Interviewer: The target is an HPr-rel-A system PqqD family peptide chaperone from Betaproteobacteria, possibly one domain of it: MPIPPDLMPRRAADLEIRDVPEGFVVYDPARDRLHVLNGSATFVLECCDGATRVDELPALLAAAFRLDANPVAEVDACLERLMTEGLLVDAGASART

The starting nanobody, numbered sequentially, is: QVQLQESGGGLVQAGGSLRLSCAASGTIPDFNNMGWYRQAPGKEREFVATIDPFGITEYADSVKGRFTISRDNAKNTVYLQMNSLKPEDTAVYYCAVTDAIVDLRRGGSAYWGQGTQVTVSS

Here is the predicted structure of the unmutated complex.
């Protein structure tokens, strides 16, 4: 199911993110859950501040990692996984209006 | 229910090239890393290269500049172009598909191929 392009996802509250050799460790104190993310998934997570539209993310990623094209489908897959793991919440495009 | 089919291994002279392929099928994680690892006789399996869904790569120092990893997301296939091969590159090469986002309590999914032999003669 495609994510609405005008959705503005937001990181779950109080996530703690730390660099480690394997990537990034993300701790969710409210859920007592620990994740390891690669650098690109962490970048997406950090961009999701409740004020950045989903359709802006591909260009942000392409610029940050010097990609040849905007990775729309890959951003959707990343966002779906981050939401499934509870690391992003739907801050709601409908709440914008 | 994930199957990984490696191909492209073989015997090659030092300085030569090989291209490995690995096609993944079945219930593959939607947001995954694909990679190559190798194991020489009597040694531990070692990291060679990895590529994430966006095409972002990492390489072991021993192969940088000689090996290039790439992927085709539509085919769920990862490739390893190996140039300037050395006898030290002789190993069984394993394809791997792993979760790019891992819950440490549950552990991530990791799937391994059967391996393909690469032999580099001097």
């Amino acid at each position: 199911m495609p994510i609405p392009p005008d959705l503005m996802p937001r990181r779950a509250a109080d996530l703690e993110i730390r660099d480690v050799p394997e990537g990034f460790v993300v701790y969710d104190p409210a859920r007592d859950r620990l994740h390891v993310l690669n650098g690109s998934a962490t970048f997406v997570l950090e961009c999701c501040d409740g004020a950045t539209r989903v359709d802006e993310l591909p260009a942000l990623l392409a610029a940050a990692f010097r990609l040849d094209a905007n990775p729309v489908a890959e951003v959707d897959a990343c966002l779906e996984r981050l939401m499934t793991e509870g690391l992003l919440v739907d801050a709601g495009a409908s709440a914008r209006t | 229910q994930v199957q990984l089919q490696e191909s492209g291994g073989g015997l090659v002279q030092a300085g030569g090239s090989l291209r490995l392929s690995c096609a993944a099928s079945g219930t593959i994680p939607d947001f995954n890393n694909m990679g190559w690892y190798r194991q020489a006789p009597g040694k531990e399996r070692e990291f060679v290269a990895t590529i994430d869904p966006f095409g972002i790569t990492e390489y072991a120092d021993s192969v940088k500049g000689r090996f290039t990893i790439s992927r085709d997301n539509a085919k769920n296939t990862v490739y390893l172009q190996m140039n300037s091969l050395k006898p030290e590159d002789t190993a069984v090469y394993y394809c791997a598909v792993t979760d790019a986002i891992v819950d440490l309590r549950r552990g991530g999914s990791a799937y391994w191929g059967q391996g393909t032999q690469v032999t580099v003669s001097s």

How does it sit?

Designer: Every structure and binding outcome here is computed, not measured. In CDR3, the binder's A100, V102 and L104 pair backbone to backbone with the target's N38, V36 and L34, along a strand. The binder's I101 nestles among the target's L37, A41, R81 and L82. F31 in CDR1 and F54 in CDR2 lie against the target's helices.

Interviewer: True or false: V102T changes binding very little.

Designer: False; predicted binding deteriorates. Threonine keeps the backbone bond to the target's V36, but the binder's A100 loses its bond to N38, and D103 leaves H35. A polar side chain may unsettle the strand pairing.

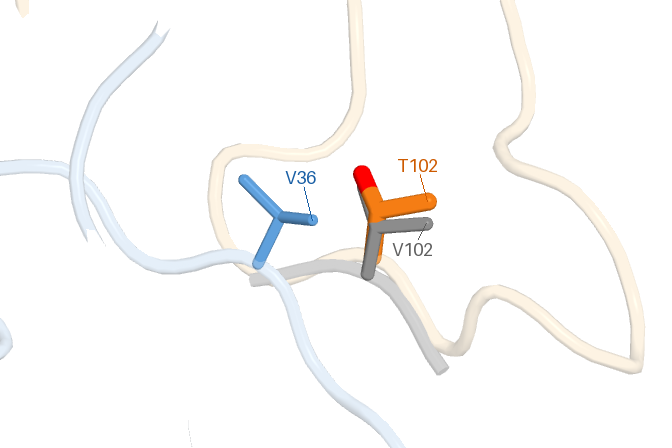
V102T beside the target's V36, with the old side chain gray, the new one orange and target residues blue. Here and below, any dashes link polar atoms that lie close in one sampled model; the description keeps to bonds found in a majority of the models.

Interviewer: Is binding stronger or weaker with L104R?

Designer: Neither; it is predicted to be about equal. Arginine preserves leucine's backbone bond and packing on the target's L34 and V36, and adds a salt bridge to E22. Losses elsewhere, including the binder's D52 bond to N38, may offset that.

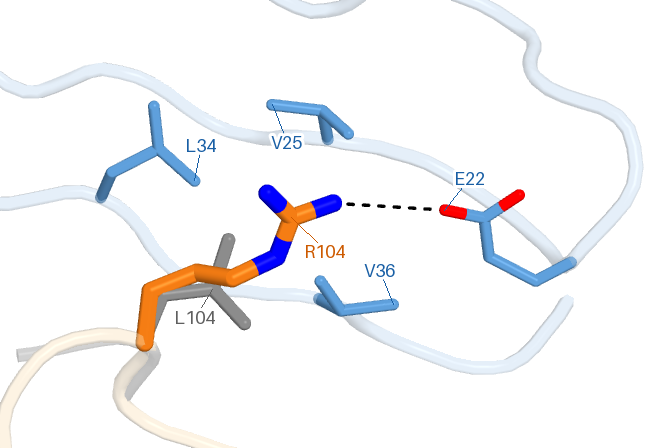
L104R with the target's E22, L34 and V36.

Interviewer: Does V102W+D103H help, hurt or do nothing?

Designer: It hurts badly in the prediction. Tryptophan rests on the target's E85 and forfeits the backbone bond to V36. Histidine gives up aspartate's contacts with R33 and H35, only grazing V36. The strand pairing seems disrupted, though neither change is isolated.

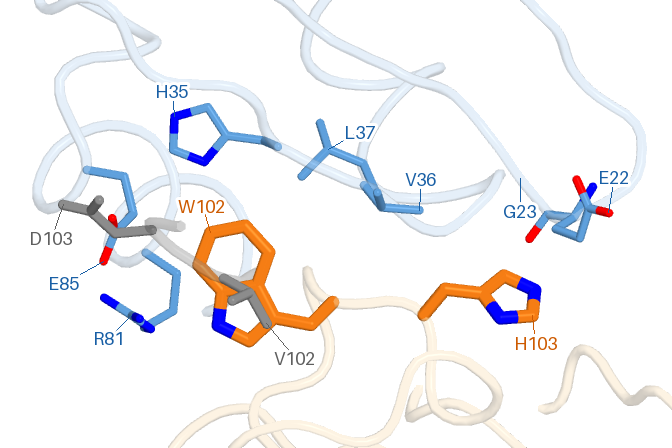
V102W+D103H near the target's H35, V36 and E85, with the old binder laid onto the new pose.

Interviewer: Does D103P give better affinity than the working design?

Designer: No, expected affinity is about equal. Proline still lies against the target's H35. It loses the salt bridge to R33 but also removes a negative charge near E85, so that bridge appears dispensable.

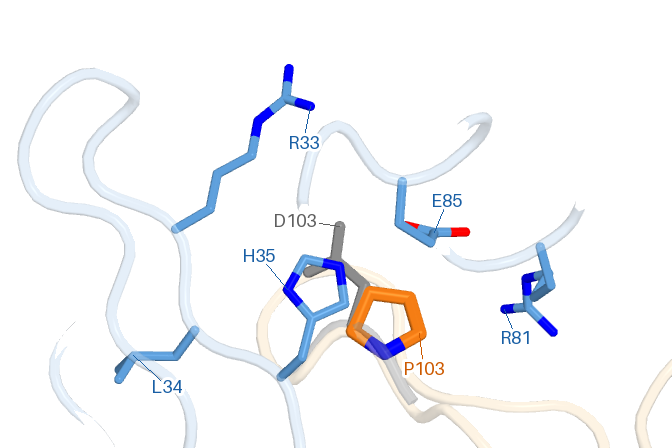
D103P with the target's R33, H35 and E85.

Interviewer: Is D103Y+L104F likely to gain or lose affinity?

Designer: It is predicted to lose a great deal. Tyrosine trades the salt bridge and H35 contact for packing on the target's R33. Phenylalanine holds L34 but loses V36, and the binder's A100 lets go of N38. Two rings may crowd this strand.

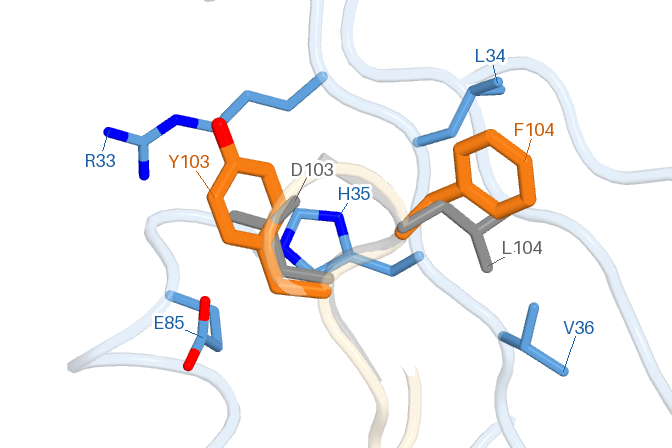
D103Y+L104F with the target's R33, H35, L34 and V36.

Interviewer: Gain, loss or no change from D99E+R105D?

Designer: Essentially no predicted change. Glutamate drops the salt bridge to the target's R81, while the charge reversal at 105 swaps a bridge with D32 for one with R33. With opposite charges adjacent, the target can apparently accommodate either sign.

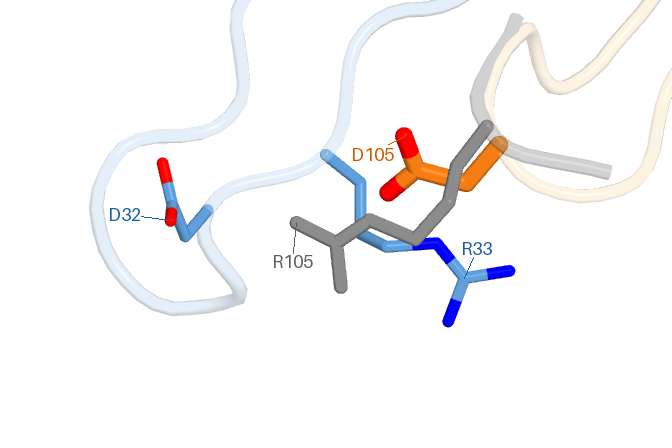
R105D with the target's D32 and R33.

Interviewer: Is it true that D103R barely alters binding?

Designer: No, modelled binding deteriorates. Arginine keeps the H35 contact and bridges to the target's E85, but the binder's R106 loses its own bridge there. A positive charge also replaces aspartate beside the target's R33, which probably costs something.

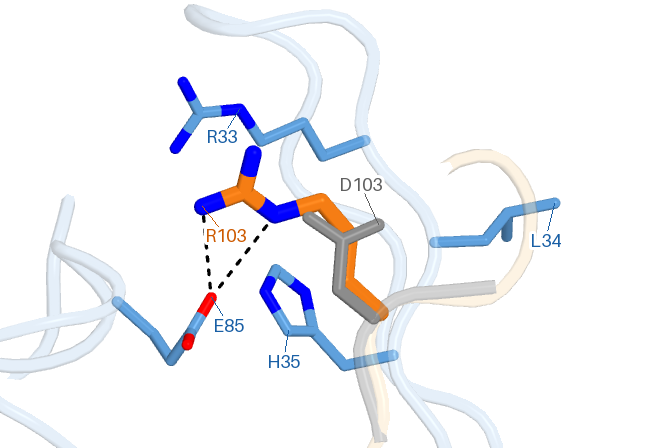
D103R among the target's R33, H35 and E85.

Interviewer: Stronger or weaker with F31Y+N33T?

Designer: Stronger, by prediction, so this becomes the working design. Tyrosine retains phenylalanine's packing on the target's A77 and C78, extends it to A41 and R81, and hydrogen-bonds to S40. Threonine only brushes N38, where asparagine made a hydrogen bond. Tyrosine looks the likelier contributor, but the changes come together.

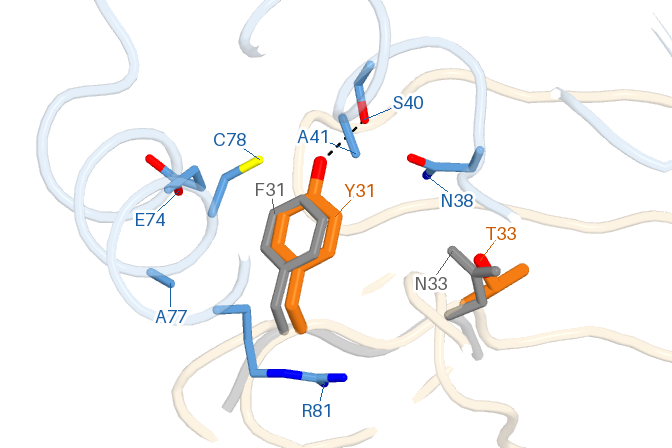
F31Y+N33T with the target's N38, S40, A77, C78 and R81.

Interviewer: How would you rate Y31L+I56V?

Designer: Neutral, as computed. Leucine gives up the target's S40 and A41 but still covers A77, C78 and R81. In CDR2, valine meets F65 as isoleucine does. Hydrophobic coverage seems sufficient here without the hydroxyl.

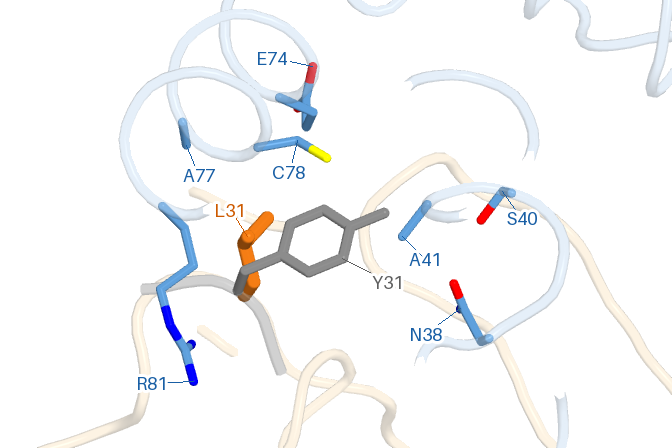
Y31L with the target's S40, A77, C78 and R81.

Interviewer: Does Y31V+D103R improve affinity?

Designer: No, predicted affinity is far poorer. Valine reaches the target's A77 and R81 but misses S40, A41 and C78. Arginine again sits beside R33, and a new salt bridge from the binder's D30 to R81 brings no rescue. D103R is unfavorable alone, so valine's share is uncertain.

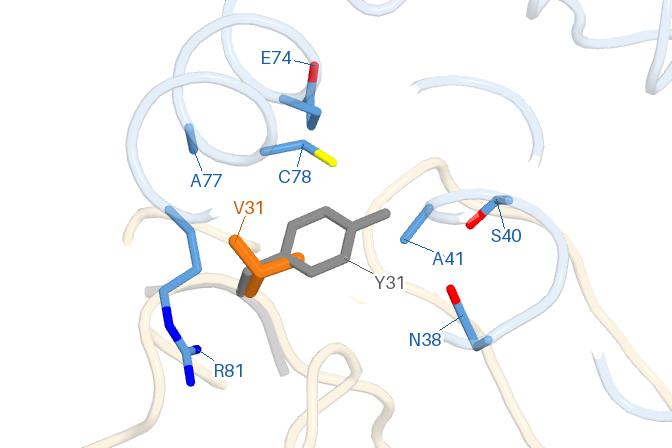
Y31V with the target's S40, A77, C78 and R81.

Interviewer: Should F54P gain or lose affinity?

Designer: It is expected to gain, and it joins the working design. Proline keeps the target's L61, P71 and E74 while releasing S40, L67 and V75, and the binder's P53 now rests against E74. A compact, rigid residue may seat CDR2 better despite touching less.

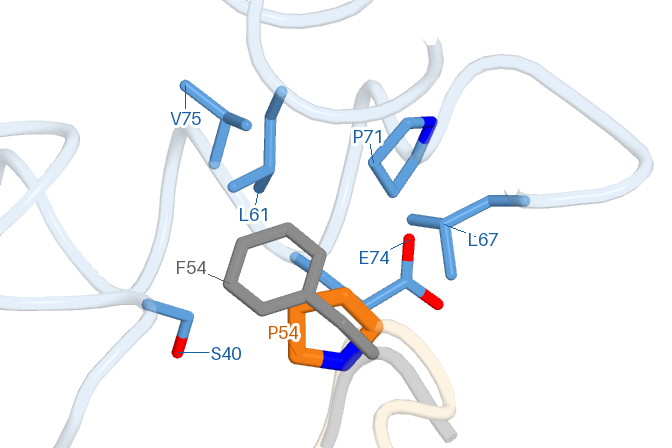
F54P with the target's L61, P71 and E74.

Interviewer: Any gain or loss from I101V?

Designer: Neither, in the model. The shorter valine loses the target's A41 but keeps L37, R81, L82 and the backbone hydrogen bond to R81. Either branched hydrophobic residue seems to serve.

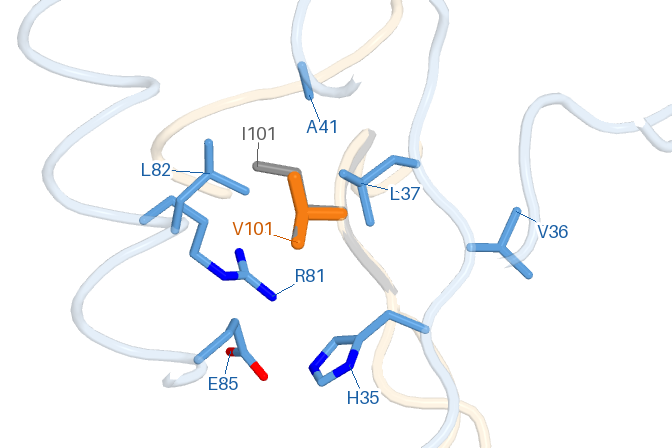
I101V among the target's L37, A41, R81 and L82.

Interviewer: True or false: Y31L+V102Q makes little difference.

Designer: False; predicted binding deteriorates sharply. Leucine loses the target's S40 and A77, touching C78 and R81. Glutamine keeps the backbone bond to V36, but hydrogen bonds from the binder's D52 to N38 and N73 to E74 disappear. Leucine's earlier tolerance casts suspicion on the polar residue at 102, though the background now differs.

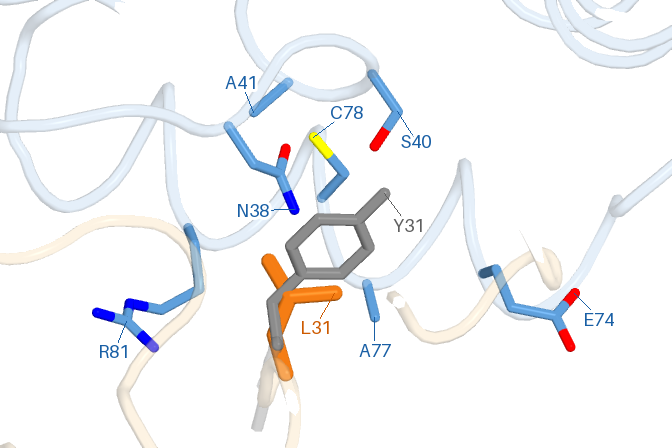
Y31L with the target's S40, A77, C78 and R81.

Interviewer: Which word fits Y31D, stronger or weaker?

Designer: Much weaker, the prediction says. Tyrosine's bond to the target's S40 and packing on A77 and C78 give way to glancing contacts, and the binder's I101 slips off A41. A short, charged side chain probably cannot cover this largely nonpolar patch.

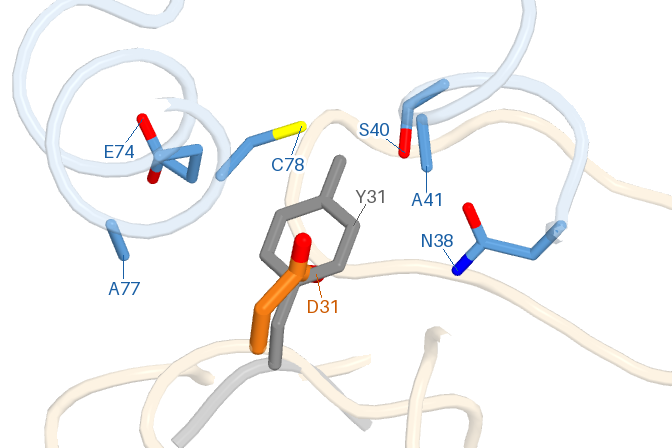
Y31D with the target's S40, A77 and C78.

Interviewer: Is G55N+D103L helpful, harmful or neutral?

Designer: Very harmful to predicted binding. Asparagine in CDR2 skims the target's L67 just as glycine does, while leucine keeps H35 and adds packing on R33. These contacts don't explain the drop, and either change could be responsible.

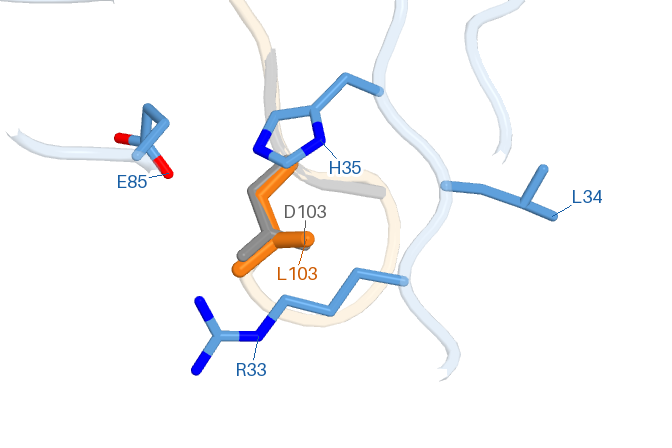
D103L with the target's R33 and H35.

Interviewer: Does P54W bring better affinity?

Designer: No, computed affinity is far poorer. Tryptophan leaves the target's P71, keeps L61 and E74, and spreads onto S40, V44, F65, L67 and V75. Proline outperforms both aromatic residues here, which suggests that bulk hinders the loop's fit.

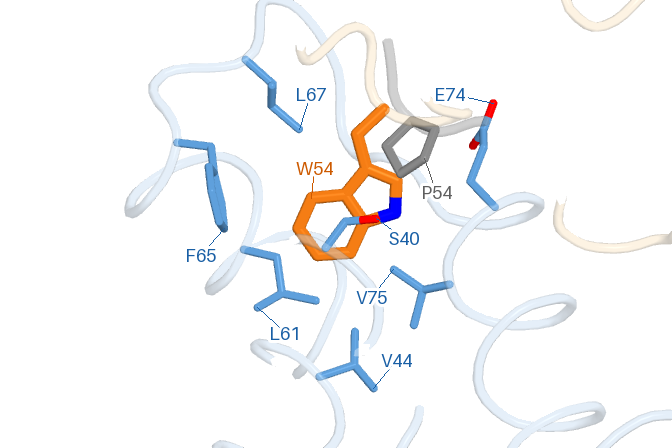
P54W with the target's V44, L61, F65, L67 and E74.

Interviewer: Which design is best overall?

Designer: The one carrying F31Y+N33T+F54P, confidently modelled and predicted to bind far better than the start: QVQLQESGGGLVQAGGSLRLSCAASGTIPDYNTMGWYRQAPGKEREFVATIDPPGITEYADSVKGRFTISRDNAKNTVYLQMNSLKPEDTAVYYCAVTDAIVDLRRGGSAYWGQGTQVTVSS

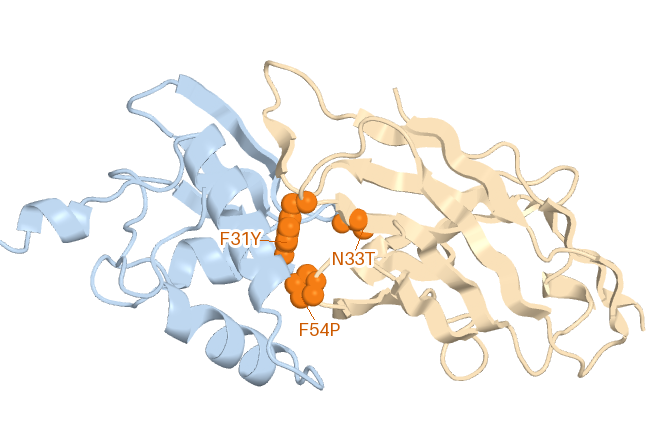
The final complex, target pale blue and binder pale orange, with side chains that differ from the start as orange spheres.

Interviewer: What does this target want from a binder?

Designer: The predictions favor a CDR3 whose 100, 102 and 104 pair with the backbone of the target's N38, V36 and L34. They favor isoleucine or valine at 101, valine at 102, and leucine or arginine at 104. Against the helices, they favor tyrosine at 31 covering the target's A77 and C78, here accompanied by threonine at 33, and compact proline at 54. Position 103 accepts aspartate or proline, and the charge at 105 seems flexible.

They argue against aspartate at 31, tryptophan at 54, arginine at 103 and polar residues at 102. Large rings at 102 to 104 also look risky, though they appear only in combinations. Extra contacts or salt bridges alone do not ensure better predicted binding.